# A minibinder at the strand edge of Archease

The starting design is a 63-residue minibinder that lays its first strand alongside a strand of Archease from an Ignavibacteria bacterium.

Target sequence: MTYKFLDHTADIGIEVIAPDLKQAFIEAIFGLLELIFNKSFKEFDIKNGFEILEIESNDLESLFVDTLNEILFLIDSRKIIPLKPEIIVMSNNTLKLKYNPMNFDYSKFPVQLYVKAVTYHQLEINQSNELTTIKFYLDI

Starting binder: GSNPEFNIIYKGKKIPSPYVDEDGKPYVTAFEILEFFKENEDLSDEELTEKFKKLVEEKKKQQ

Modelled complex:
Amino acid sequence: MTYKFLDHTADIGIEVIAPDLKQAFIEAIFGLLELIFNKSFKEFDIKNGFEILEIESNDLESLFVDTLNEILFLIDSRKIIPLKPEIIVMSNNTLKLKYNPMNFDYSKFPVQLYVKAVTYHQLEINQSNELTTIKFYLDI
Amino acid sequence: GSNPEFNIIYKGKKIPSPYVDEDGKPYVTAFEILEFFKENEDLSDEELTEKFKKLVEEKKKQQ
């Protein structure tokens, strides 16, 4: 008799370190994109105009998770990579994210790591007067 | 990199983000990072970082 146990999905995540909360969210977006596409988009430039994503959540942790999951929605459902992300308005439970949408197809930008969701699992947001650190884990 | 920056974490351990080449492509893929963590589960963050840097240097030489 032979049987197999299914291996558990890897528990991989990202830690961002930034001067403030806005920049921490932005660096988290860049880190997520880099893992997904095996490519840094920090130096990408386009002339396609911009979109604004508005998010309202219940608290800061849900604001972060909702924001990054919306980035996954742009990639998976709209086939858009959000370039030059900028948070133009932010509170502890709301934000407006401006970005330049770059349409892509998987032949030019193959997905190297499929990320199903950004999760609350062991999510940490630590703010001080000088630094903000965010640790978050991915469901892959 | 400069500020801000990120690290890759796995089961509470961390390494710096993979270095990128001139075109913005990391020398080490996300799948290679996962395999690296699985093969080195018992190493400290310092040991992981040093061993990861060696892996990156090997990848650079293949270019």

Binder E5, N7 and I9 form backbone hydrogen bonds with target I17, E15 and G13, while binder F6 rests between that target strand and a helix. From the binder's own helix, A30, F31 and L34 reach target L113, Q112 and I12.

All structures and outcomes here are computed predictions, not measurements. Each variant is built from, and compared with, the best design so far, called the incumbent.

## The paired strand

Is N7S/Y10W a gain or a loss for predicted binding, in your view?

Result: Seemingly a gain, and it becomes the incumbent. Binder S7 keeps the backbone bond to target E15 but gives up asparagine's additional hydrogen bond. Binder W10 only grazes target A10, D11 and I12, whereas tyrosine rested against the first two. These contacts do not explain the gain.

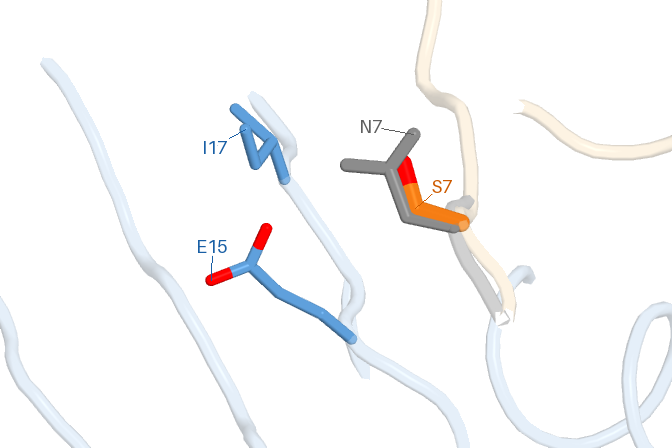
N7S beside target E15 and I17, with the old side chain gray, the new one orange and target residues blue. Only one of the repeated predictions is pictured each time, with dashes for its possible hydrogen bonds; the description keeps to bonds found in a majority of the models.

Would swapping the incumbent for F6I/P16K improve our design?

Result: Yes, a large predicted improvement, and both substitutions carry forward. The pose shifts: binder I6 retains only target E27 among phenylalanine's partners, while binder W10 settles against target I12 and binder T29 hydrogen-bonds to target N38. Binder position 16 has no lasting target contact before or after, and neither substitution can be credited alone.

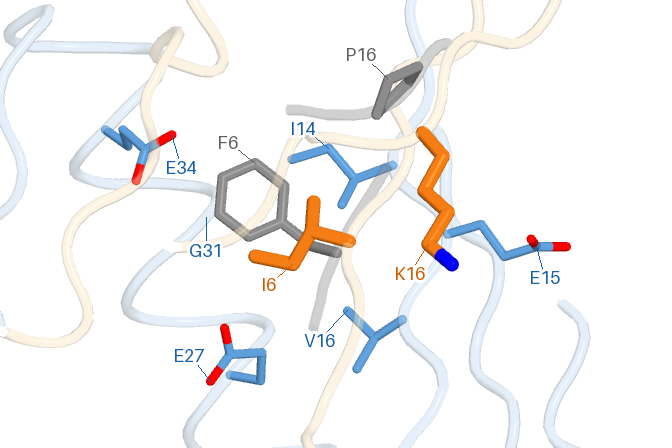
F6I/P16K with target I14, V16, E27, G31 and E34.

## The loop, helix and neighboring strand

Would T29S/F31K count as an affinity-maturing change?

Result: No, predicted affinity erodes sharply, and the variant cannot be placed reliably. In the incumbent, binder T29 meets target E34 and N38, and binder F31 lies against target L35, N38, Q112 and L113. Lysine plausibly suits those leucines poorly, though the loss of threonine's methyl group may also matter.

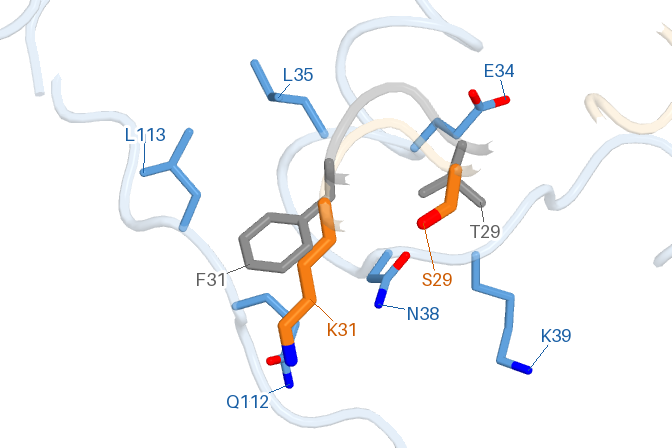
T29S/F31K laid onto the incumbent's pose, near target E34, L35, N38, Q112 and L113.

Would you call I8V/T29I a gain or a loss?

Result: Seemingly a large loss in modelled binding. Binder I29 touches target E34, N38 and K39 but lacks threonine's hydroxyl, and the hydrogen bond to N38 disappears. The shorter binder V8 skims target G13 and no longer reaches I14. Either change could be costly.

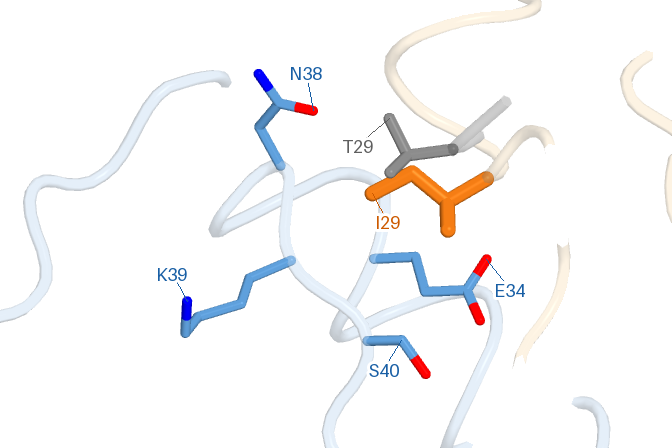
T29I among target E34, N38, K39 and S40.

Would K25I/F31K serve us better than the incumbent?

Result: No, a major predicted setback, with no dependable pose. The variant removes the charge behind binder K25's salt bridge to target E43, along with the binder's F31 ring. Lysine at position 31 now features in two heavy losses, which suggests a role without isolating it.

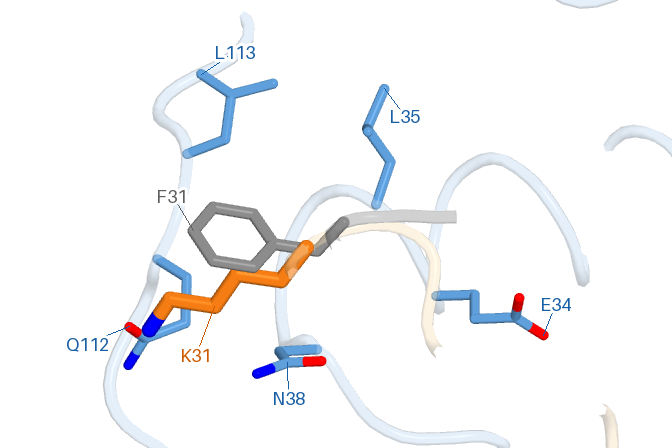
F31K superimposed on the incumbent's pose, beside target L35, N38, Q112 and L113.

Would W10R/F31R mature affinity?

Result: No, computed affinity falls steeply, and the binder's placement is uncertain. In the incumbent, binder W10 covers target I12, and binder F31 covers target L35 and L113. Arginine probably makes a poor substitute on these nonpolar surfaces, since its charge is costly to shield from water.

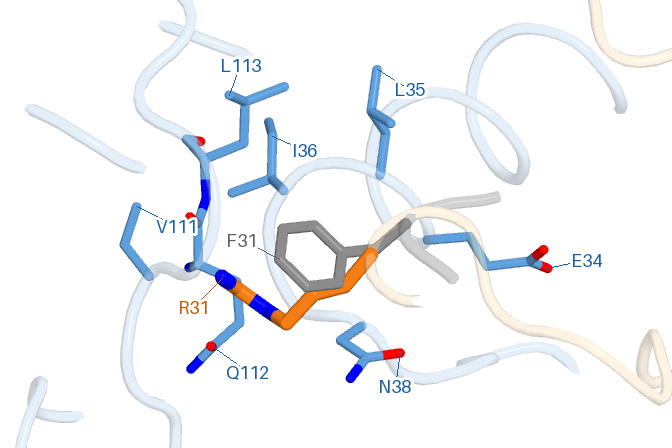
F31R laid onto the incumbent's pose, near target L35, N38, Q112 and L113.

## The amino terminus and first strand

What do you make of S2T/I6F: gain or loss?

Result: Seemingly a gain in predicted binding, and this is the new incumbent. The restored binder F6 spans target V16, E27, G31 and E34, where isoleucine met only E27. Glycine has no side chain, so target G31 plausibly leaves room for a ring. Binder T2, like serine, just brushes target P19. The earlier F6I/P16K improvement may therefore owe more to K16, although no variant tests it alone.

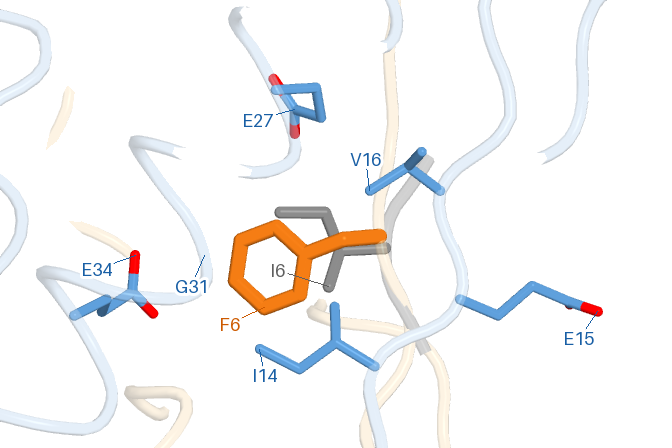
I6F with target V16, E27, G31 and E34.

Would trading the incumbent for T2W/P4L be an improvement?

Result: No, the prediction is a large setback. Binder W2 finds no stable partner. Binder L4 keeps target A18 and E27 but loses P19 and Q23, suggesting that proline's compact, rigid ring fits this corner better.

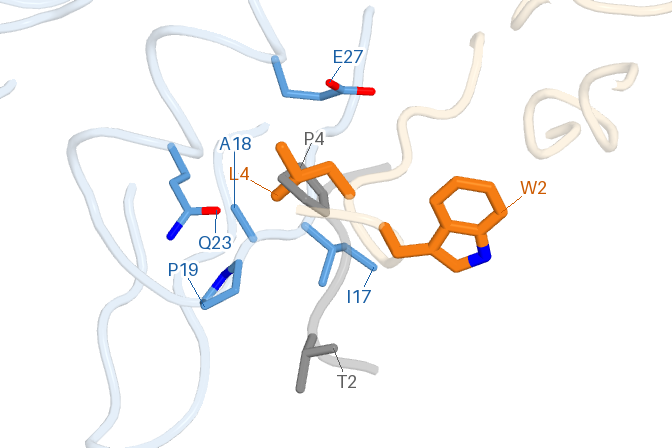
T2W/P4L with target A18, P19, Q23 and E27.

Is E5D/I9T an affinity-maturing change?

Result: No, expected affinity drops greatly, and no trustworthy pose emerges. Both positions supply backbone pairing in the incumbent, and binder I9 also leans on target K135 and Y137. Aspartate generally favors strands less than glutamate, and threonine offers less nonpolar surface than isoleucine, so either could undermine this edge.

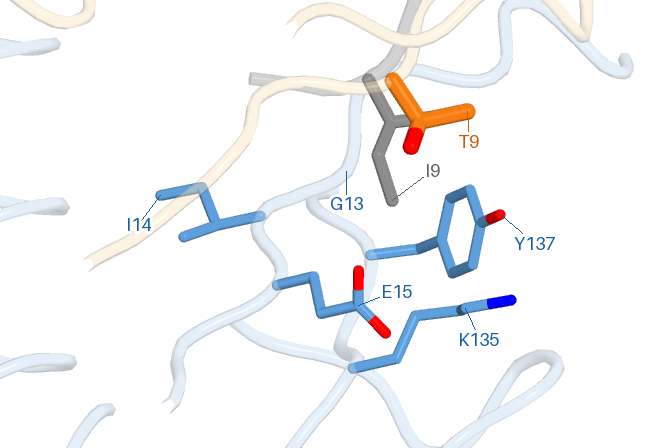
I9T near target G13, K135 and Y137.

Do you expect a gain or a loss from S7N/I8A?

Result: Seemingly a heavy loss in predicted binding, with the pose left unresolved. The starting binder accommodates N7, so suspicion leans toward A8. Binder I8 only skims target G13 and I14, but its bulk may support the binder's own fold.

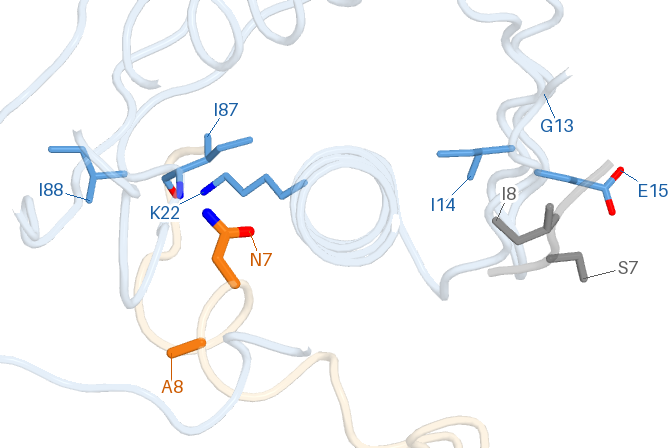
S7N/I8A laid onto the incumbent's pose, with target G13, I14 and E15.

## Across the strands, loops and helix

Would replacing the incumbent with W10Y/T29S help?

Result: No, it is a large computed setback. Binder Y10 makes only glancing contact with target D11 and I12, where tryptophan sat against I12. Binder S29 loses the packing on target E34 and the hydrogen bond to target N38 despite keeping a hydroxyl. Threonine's methyl group may help orient that hydroxyl.

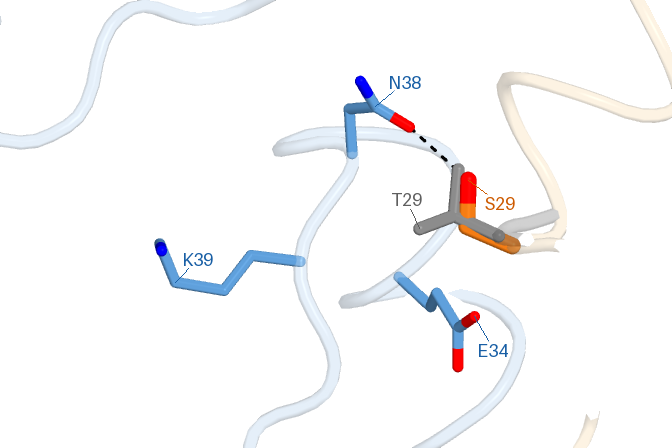
T29S beside target E34, N38 and K39.

Would you consider I8V/D23L affinity-maturing?

Result: No, it strongly erodes predicted affinity. Binder V8 gains contact with target I12, while binder L23 loses aspartate's faint touch on target E43. Elsewhere, binder F31 and L34 both leave target L35, so a loosened helix contact may outweigh the new strand contact.

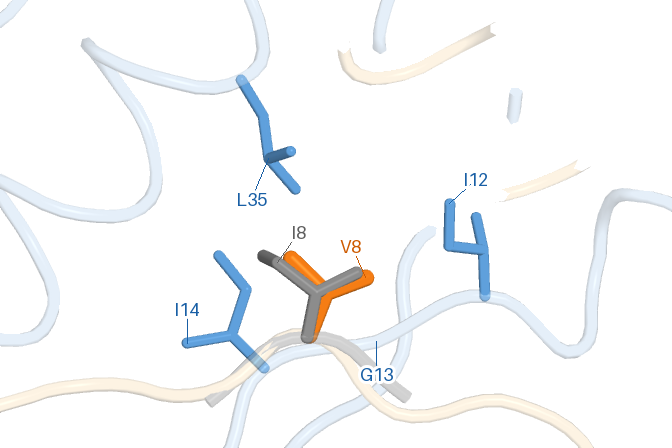
I8V with target I12, G13, I14 and L35.

Is P4A/A30E, to your eye, a gain or a loss?

Result: Seemingly a severe loss in modelled binding, without a reliable placement. Alanine removes the binder's proline ring from target A18, P19, Q23 and E27. Binder A30 sits close against target E34 and L35, so glutamate there could both crowd the site and repel E34.

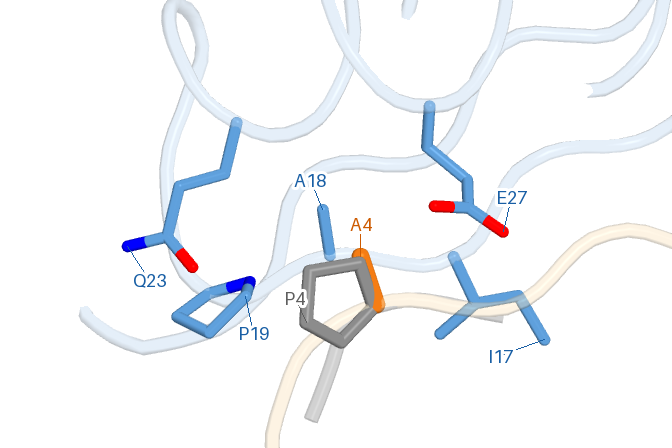
P4A beside target A18, P19, Q23 and E27.

Would E5S/K14Y improve on the incumbent?

Result: No, a substantial setback is predicted. Binder S5 preserves the backbone bond to target I17. Binder Y14 still touches target E15 but cannot form lysine's salt bridge, a plausible cost. Binder F31 also slips off target L35.

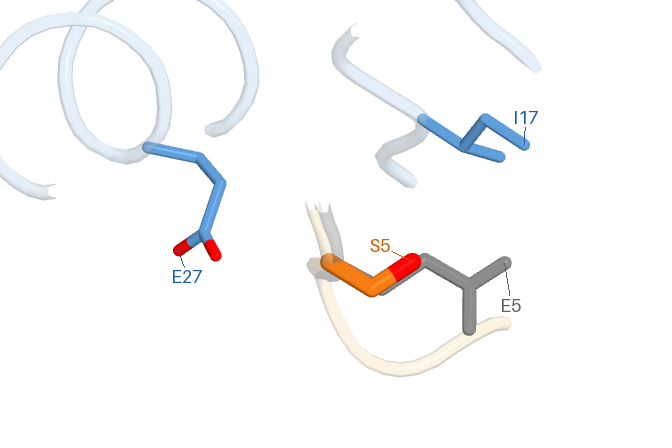
E5S with target I17 and E27.

Does E5L/F6L mature affinity?

Result: No, modelled affinity declines sharply. Binder L5 keeps its backbone bond and adds packing on target I17. Binder L6, however, meets only target I14, abandoning V16, E27, G31 and E34. Leucine apparently lacks the ring's reach across strand and helix.

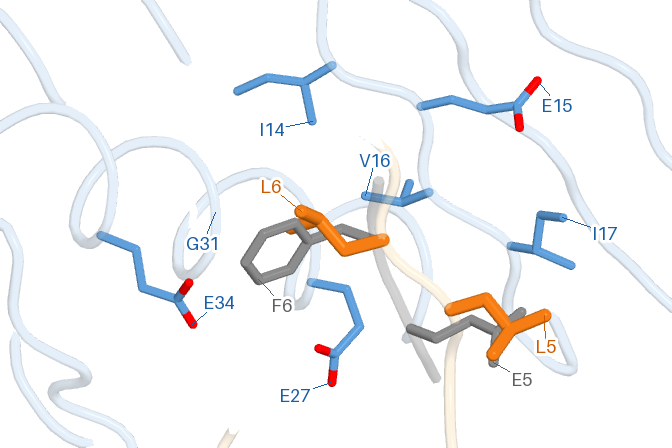
E5L/F6L with target I14, V16, I17, E27, G31 and E34.

Would you judge E5L/F31K a gain or a loss?

Result: Seemingly a large loss in predicted binding, with no convincing pose. Binder L5 remained paired with target I17 in the previous variant, whereas every variant with a charge at binder position 31 lacks a reliable placement. Losing the ring against target L35 and L113 is the likelier cause.

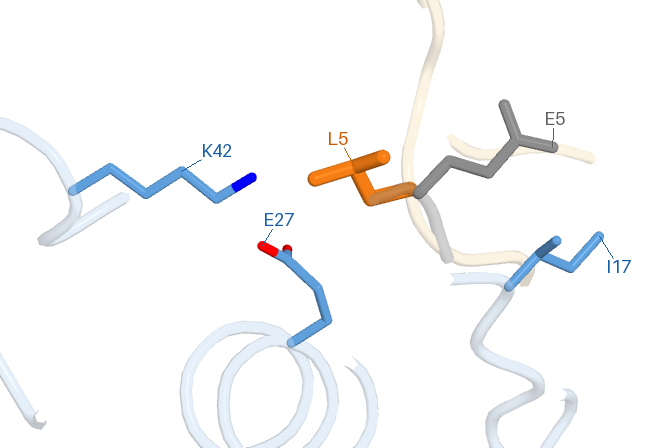
E5L near target I17, E27 and K42.

## The whole interface

The overall best design is the S2T/I6F variant, which differs from the start by S2T/N7S/Y10W/P16K. It is predicted to bind far better than the starting design, and its interface is modelled with confidence.

Final binder: GTNPEFSIIWKGKKIKSPYVDEDGKPYVTAFEILEFFKENEDLSDEELTEKFKKLVEEKKKQQ

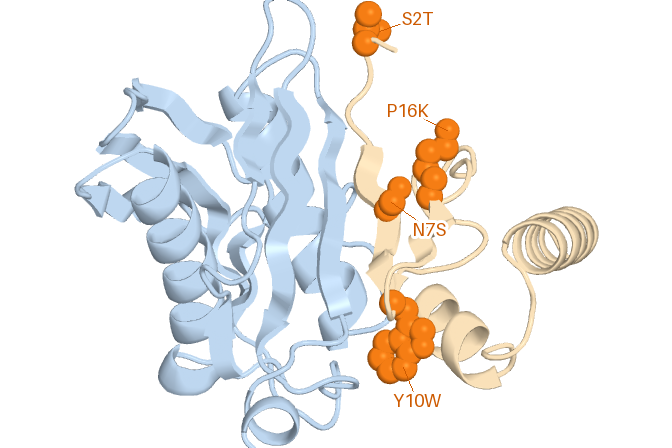
The final complex, with the target pale blue, the binder pale orange and side chains that differ from the start as orange spheres.

What does this target want? Because substitutions come in pairs, each preference is an inference. The predictions favor a binder strand whose backbone pairs with target I17, E15 and G13 through positions 5, 7 and 9. Around that pairing, they favor the binder's proline at 4, phenylalanine at 6 over target G31, isoleucines at 8 and 9, tryptophan at 10 against target I12, and lysine at 14 opposite target E15. Binder K16 accompanies a large gain for reasons its contacts do not reveal.

In the binder's loop and helix, the predictions favor threonine at 29 bonded to target N38, a small residue at 30, and nonpolar F31 and L34 covering target L35 and L113. They disfavor variants that put charge at binder positions 10, 30 or 31, shorten the strand's isoleucines, replace P4 or T29, or give up the salt bridges to the target.